Q: The target is a DUF2442 domain-containing protein from Thiotrichaceae: MNSAVNTPWVKPVKVVAHKNYHLDVVMEDEREFCLDLSGLINRRQIFWRLKNSHYFKQVNIDPLGGLCWPEGEDISPEKILHYVVT

The starting binder is a nanobody: QVQLVESGGGLVQAGGSLRLSCAVSGRNADAYAVGWFRQAPGKEREFVATIGHFLGRTLYADSVKGRFTISRDTAKNMVFLQMNSLKIEDTALYYCAVLRGYFSSPDEYLEAALYWGQGTQVTVSS

Co-folded model of the target and the binder:
């Protein structure tokens, strides 16, 4: 068990949509991850717009380091790395 | 999930070259960074090289820098390791693996590996 795991205040600096409801991200410490949002989108009705690929591609980084979409969908900064592919 | 199959190993003389291939298949196979690792007889598995899936950045273990080159053909879901100027100490079973991400430190990659191939043997003779 890794006791030091819960202090990530590293923000994303770049995000690009990848296929199949994945996102490619670069963090400010230069680490790269691919995020899988397919489970989130399928479980939460409030993310219904993200099922449309053109809308999904409009992801951006908000000033606090979260991920956001034009109609108000968001992913909090502290949850971003929970979605890294496994 | 994801399957990896290595090929291209064999017997080669010191100073020679080999090119290893890693075929990556399965759902979302192109979403992963890929690394090469090796395990010599009686030793622990060690990191060799990695290539990120997003920006294509690479990182090498110090022991192979300047001699080995990792590359990726995204259209074919193939990752390659070109091994030049081979030395006897390069003799090992070489594995490819998909990784959680790309990191700037070689020390992090063994823990970052998610799925492994079966390995391909490289034997360097004098």
């Amino acid at each position: 068990m890794n006791s030091a795991v819960n202090t990530p205040w590293v923000k994303p600096v770049k995000v690009v949509a990848h296929k199949n409801y994945h996102l490619d991200v670069v963090m400010e410490d230069e680490r790269e991850f691919c995020l899988d949002l397919s489970g989130l989108i399928n479980r939460r009705q409030i993310f219904w717009r993200l099922k449309n690929s053109h809308y999904f591609k409009q992801v951006n980084i908000d000033p606090l380091g979260g991920l956001c979409w034009p109609e108000g969908e968001d992913i909090s900064p502290e949850k971003i790395l929970h979605y890294v592919v496994t | 999930q994801v399957q990896l199959v290595e090929s291209g190993g064999g017997l080669v003389q010191a100073g020679g070259s080999l090119r290893l291939s890693c075929a990556v298949s399965g759902r979302n196979a192109d979403a992963y960074a890929v690394g090469w690792f090796r395990q010599a007889p009686g030793k622990e598995r060690e990191f060799v090289a990695t290539i990120g899936h997003f920006l294509g950045r690479t990182l090498y273990a110090d022991s192979v820098k300047g001699r080995f080159t990792i590359s990726r053909d995204t259209a074919k879901n193939m990752v390659f390791l070109q091994m030049n100027s081979l030395k006897i100490e390069d003799t090992a079973l070489y594995y490819c693996a998909v990784l959680r991400g790309y990191f700037s430190s070689p020390d992090e990659y063994l823990e970052a590996a998610l799925y492994w191939g079966q390995g391909t043997q490289v034997t360097v003779s004098s």

A: All structures and binding outcomes here are computed predictions, not measurements.

Q: Numbered sequentially, the first mutant has G101L and Y102P in the binder's CDR3. G101 grazes target E32 and F33, while Y102 rests against E32, their backbones hydrogen-bonded. Is it expected to gain or lose affinity?

A: It is expected to lose a great deal, with no reliable bound pose. Proline lacks a backbone NH and may disrupt the pairing with target E32, though leucine could also crowd the site.

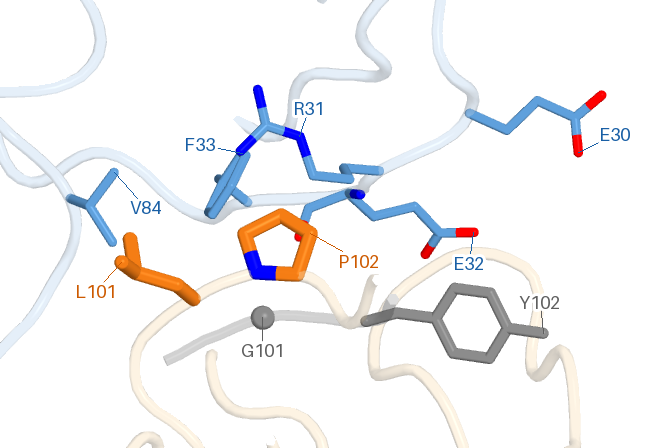
G101L and Y102P are overlaid on the earlier pose near target E32 and F33, with old side chains gray, new ones orange and target residues blue. The close-ups each come from a single predicted structure, whose polar contacts are dashed; the text goes by what most predictions agree on, which may be fewer bonds.

Q: A31S changes a CDR1 residue touching target C34, and L99F a CDR3 residue with no stable target contact. True or false: they would cost some predicted binding.

A: False; predicted binding improves, and this becomes the template for further substitutions. S31 still touches target C34, and F99 finds no steady partner. Binder N28 gains a hydrogen bond to target H22, while binder Y115 loses one to target T86. Neither substitution can be credited alone.

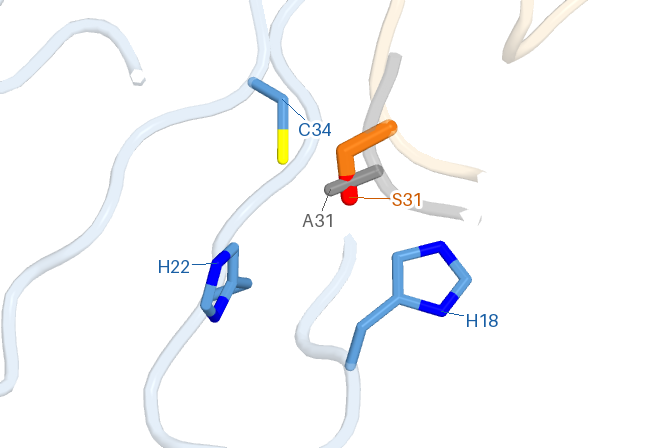
A31S is shown with target H18, H22 and C34.

Q: G52P in CDR2 and G101H replace glycines that brush target E32. Do they improve binding, or are they a liability?

A: A severe predicted liability, leaving no convincing pose. These positions may need glycine's small size or flexibility.

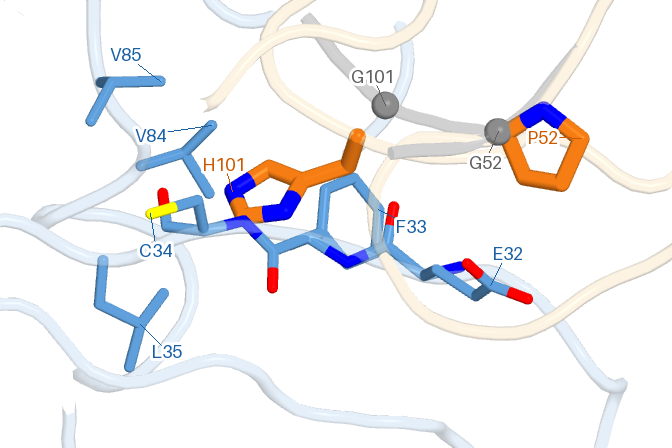
G52P and G101H are overlaid on the template's pose near target E32, F33 and C34.

Q: In CDR3, R100 lies against target V84, and Y115 against target T86. Do R100W and Y115T weaken or strengthen binding?

A: They weaken predicted binding sharply. No dependable pose emerges, so contacts cannot explain why.

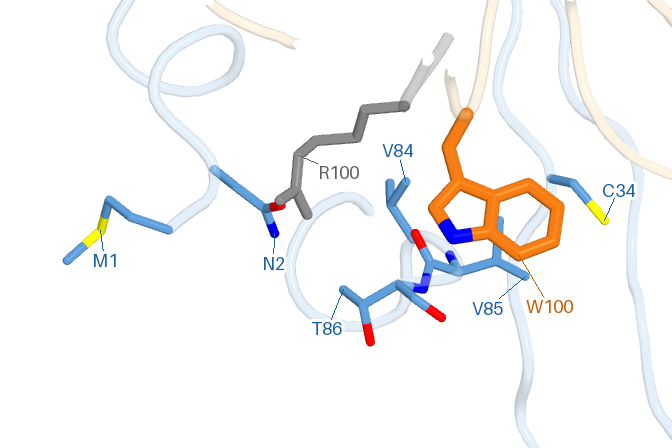
R100W is overlaid on the template's pose near target V84, V85 and T86.

Q: G52L and Y102F alter two neighbors of target E32. Is affinity predicted to rise or fall?

A: It is predicted to fall steeply, and the binder's placement is uncertain. Phenylalanine removes only a hydroxyl, so crowding by leucine is plausible, though unproven.

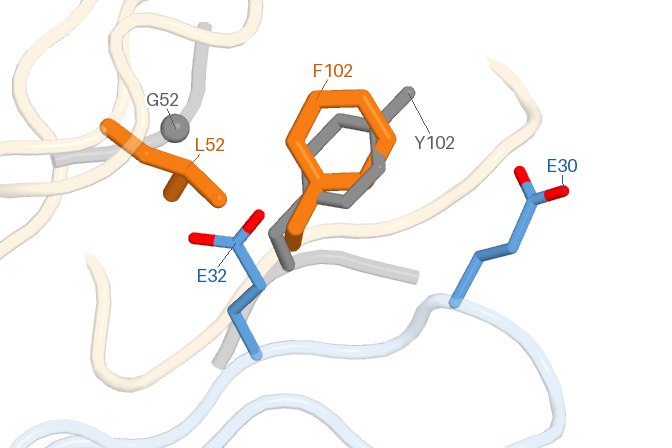
G52L and Y102F appear with target E30 and E32.

Q: F54 in CDR2 nestles against target K14, V16, D24 and V26, while binder Y115 meets target T86. True or false: F54P with Y115G would cost predicted binding.

A: True, binding is predicted to drop. P54 reaches only target D24 and E32, and G115 has no lasting contact. Uncovering the target's valines probably contributes.

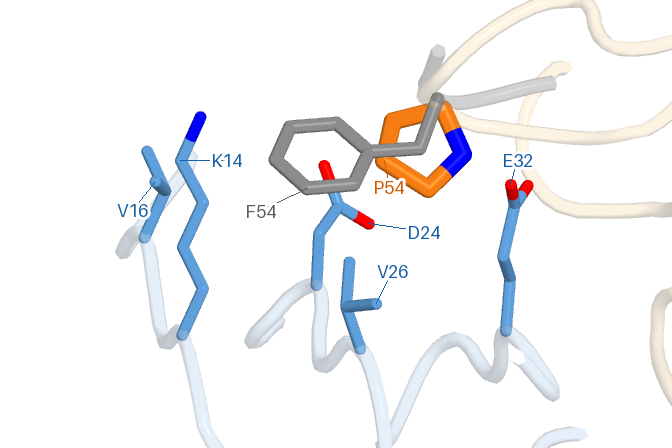
F54P is shown with target K14, V16, D24 and V26.

Q: H53 in CDR2 hydrogen-bonds to target D24 and touches C34, and binder R100 contacts target V84. Are H53V and R100I an improvement or a liability?

A: A major predicted liability, without a trustworthy pose. Valine's side chain cannot hydrogen-bond to target D24, which may be part of the cost.

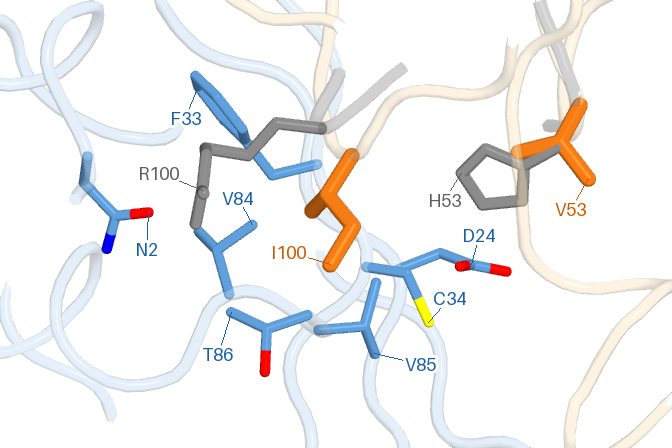
H53V and R100I are overlaid on the template's pose near target D24, C34 and V84.

Q: A33P changes a CDR1 residue with no steady contact, and Y102L the backbone partner of target E32. Does binding weaken or strengthen?

A: It is predicted to weaken. L102 keeps both the backbone bond and the packing, and P33 adds no contact, so the interface offers no clear explanation.

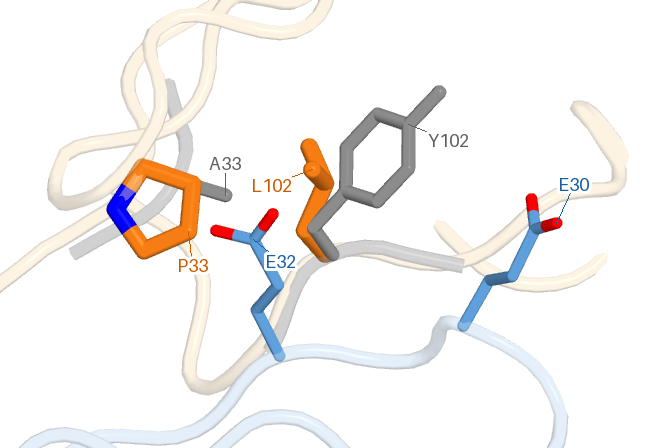
A33P and Y102L appear with target E30 and E32.

Q: L55 in CDR2 and Y102 both touch target E32 and hydrogen-bond to it through their backbones. Is the L55F, Y102I mutant expected to gain or lose affinity?

A: It is expected to lose much of it, with no credible pose. A bulkier ring at 55 or a beta-branched residue at 102 might disturb those bonds.

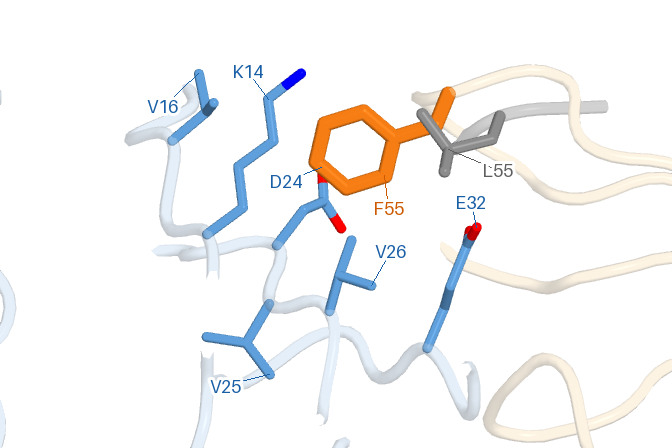
L55F is shown with target K14, V26 and E32.

Q: L55K and L114N replace leucines touching target E32 and, from CDR3, target T86. True or false: they would cost predicted binding.

A: True, the predicted loss is large. N114 trades packing for a hydrogen bond to the backbone of target T86. K55 touches target V26 and E32 but lies near K14, suggesting repulsion between positive charges.

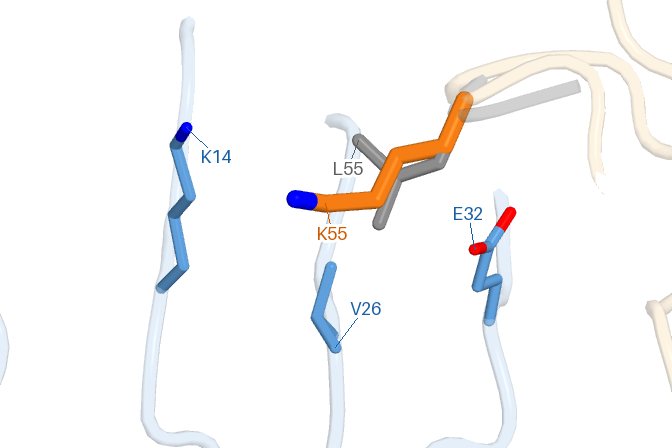
L55K appears with target K14, V26 and E32.

Q: H53Y changes the residue against target D24 and C34, and F103M a CDR3 ring against target R31 and F33. Do they improve binding, or are they a liability?

A: They are a serious predicted liability. Y53 keeps histidine's contacts, whereas M103 loses target F33. Lost aromatic packing is a reasonable suspect, although the substitutions are not separated.

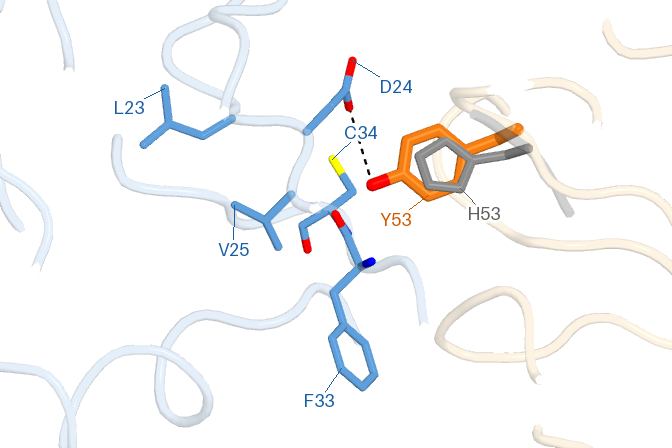
H53Y is shown with target D24, F33 and C34.

Q: Binder S31 touches target C34, and binder F54 covers target V16 and V26. Do S31H and F54K weaken or strengthen binding?

A: They greatly weaken modelled binding, and no clear pose remains. Lysine probably suits the target's valines and nearby K14 poorly, and histidine adds bulk at 31.

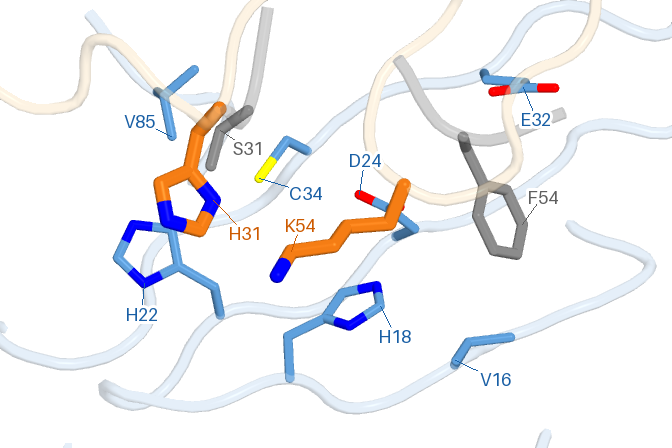
S31H and F54K appear with target V16, D24 and C34.

Q: F54L removes that same ring, and Y102E replaces the tyrosine against target E32. Is a gain or a loss of affinity predicted?

A: A heavy loss is predicted, with the pose unresolved. Glutamate may be repelled by target E32, and leucine may cover less of the valine patch.

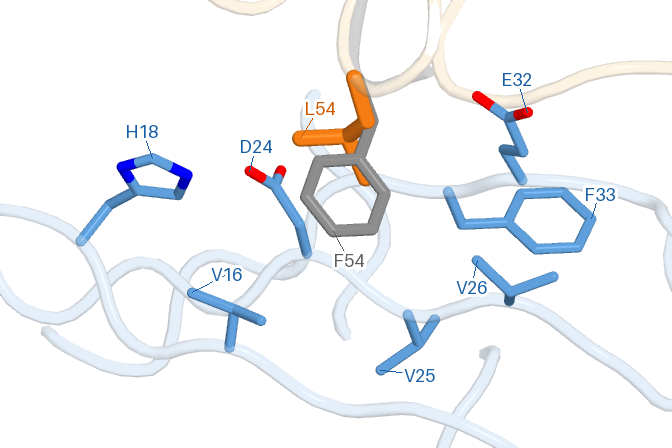
F54L is overlaid on the template's pose near target V16, D24 and V26.

Q: Y102P again changes the partner of target E32, now with E111D at a CDR3 residue skimming target S3. True or false: predicted binding would suffer.

A: True, predicted binding falls drastically, without a reliable pose. Both mutants containing Y102P fare this way, consistent with proline spoiling the backbone pairing.

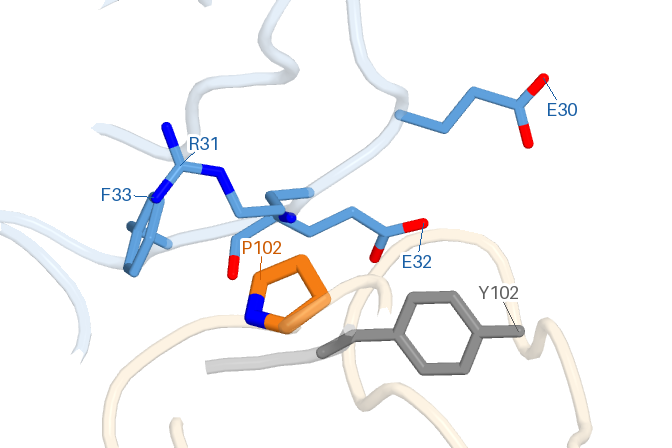
Y102P is overlaid on the template's pose near target R31, E32 and F33.

Q: Y32 in CDR1 touches target V85 and hydrogen-bonds to the T86 backbone. S104 in CDR3 just reaches target D29. Are Y32F and S104P an improvement or a liability?

A: They improve predicted binding, and both join the template. F32 gives up the hydrogen bond but lies against target V85 and T86, while P104 meets target E30 and R31. Added packing or a stiffer loop could be responsible.

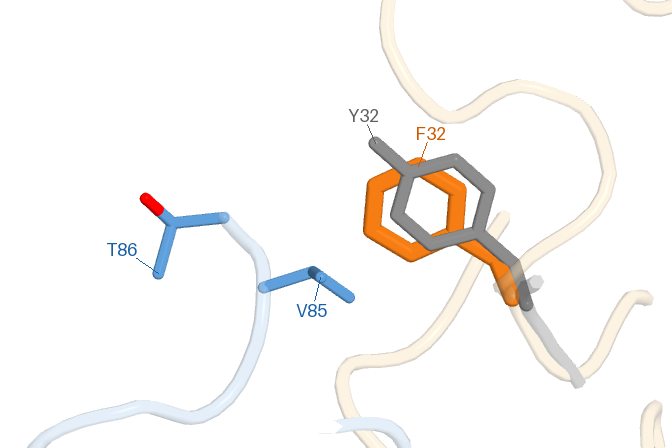
Y32F is shown with target V85 and T86.

Q: Binder H53 hydrogen-bonds to target D24, and binder E111 now has no steady contact. Do H53W and E111A weaken or strengthen binding?

A: They strengthen it in the prediction, and both are carried forward. W53 keeps the bond and spreads across target D24, E32, F33 and C34. That broader packing probably helps, though A111, still without a steady contact, may contribute by removing a negative charge.

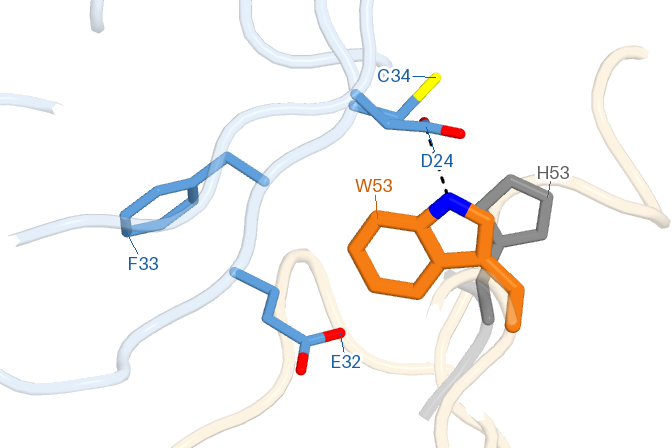
H53W appears with target D24, E32, F33 and C34.

Q: R57 in CDR2 forms salt bridges with target E30 and E32 and hydrogen-bonds to the E30 backbone. Binder Y102 pairs with target E32. With R57K and Y102H, does predicted affinity rise or fall?

A: Predicted affinity falls. H102 preserves tyrosine's contacts, but K57 bridges only to target E32, and binder P104 also loses target E30. Arginine's broad guanidinium group seems better able to span both acids.

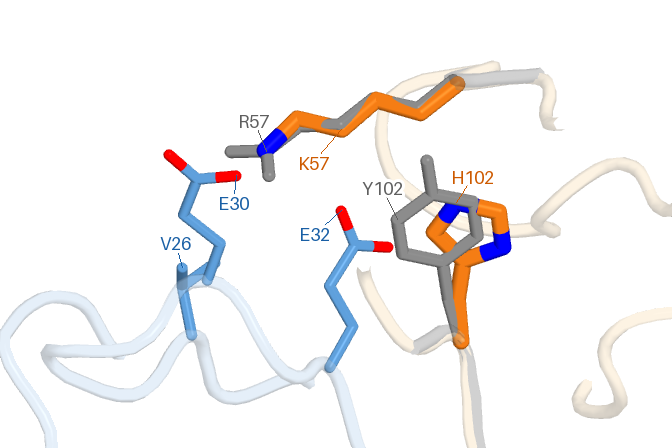
R57K and Y102H are shown with target V26, E30 and E32.

Q: F54H changes the ring over the target's valines, and L114M the leucine on target T86. True or false: they would cost predicted binding.

A: True, a large loss is expected. M114 retains its contact. H54 hydrogen-bonds to target D24 but leaves K14, V16 and V26, suggesting that a polar bond cannot replace that packing.

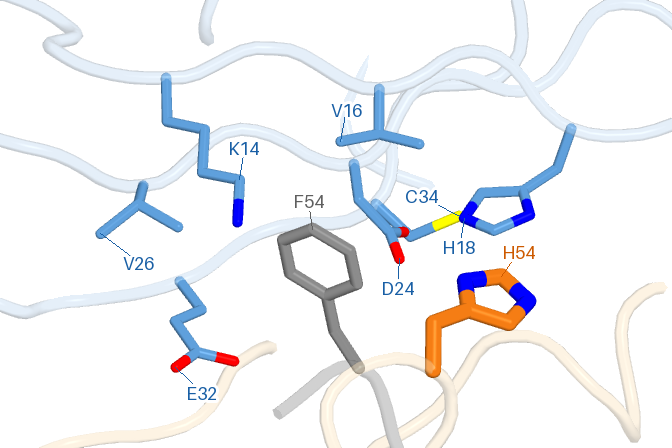
F54H appears with target K14, V16, D24 and V26.

Q: S31T alters the contact with target C34, and F54N the contact with the valine patch. Do they improve binding, or are they a liability?

A: They are a large predicted liability. T31 adds contact with target H22. N54 touches target H18 and hydrogen-bonds to D24 but abandons the valines, while binder W53 loses its own bond to D24. Binder R27 and N28 also lose target D36 and V85, respectively. Lost hydrophobic cover is again a probable cause.

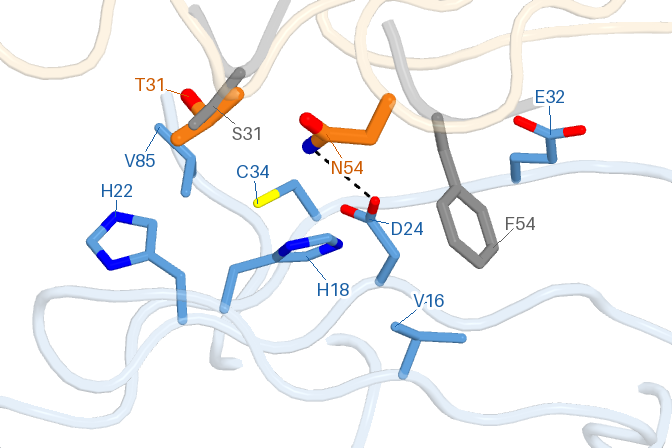
S31T and F54N are shown with target H18, H22, D24 and C34.

Q: Which design is best overall?

A: The template carrying A31S, Y32F, H53W, L99F, S104P and E111A, which has a confidently modelled interface and far better predicted binding than the start: QVQLVESGGGLVQAGGSLRLSCAVSGRNADSFAVGWFRQAPGKEREFVATIGWFLGRTLYADSVKGRFTISRDTAKNMVFLQMNSLKIEDTALYYCAVFRGYFPSPDEYLAAALYWGQGTQVTVSS

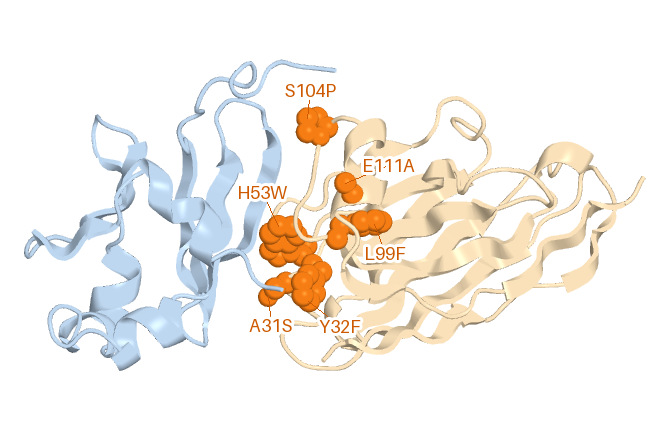
The whole complex shows the target in pale blue and the binder in pale orange, with side chains changed from the start as orange spheres.

Q: What does this target want from a binder?

A: The predictions favor aromatic packing across the target's strands: binder F54 over target V16 and V26, W53 hydrogen-bonded to target D24, and F103 against target R31 and F33. Around the target's acidic E30 and E32, they favor binder R57 for salt bridges, L55 for packing and Y102 for backbone pairing. At the edges, the preferred binder has a small S31, a rigid P104, and nonpolar F32 and L114 against the target's last residues.

They disfavor replacing the binder's glycines at 52 and 101, putting polar or charged residues at 54, placing lysine near target K14, and using proline at 102. Because the substitutions come in pairs, each preference for a single position remains an inference.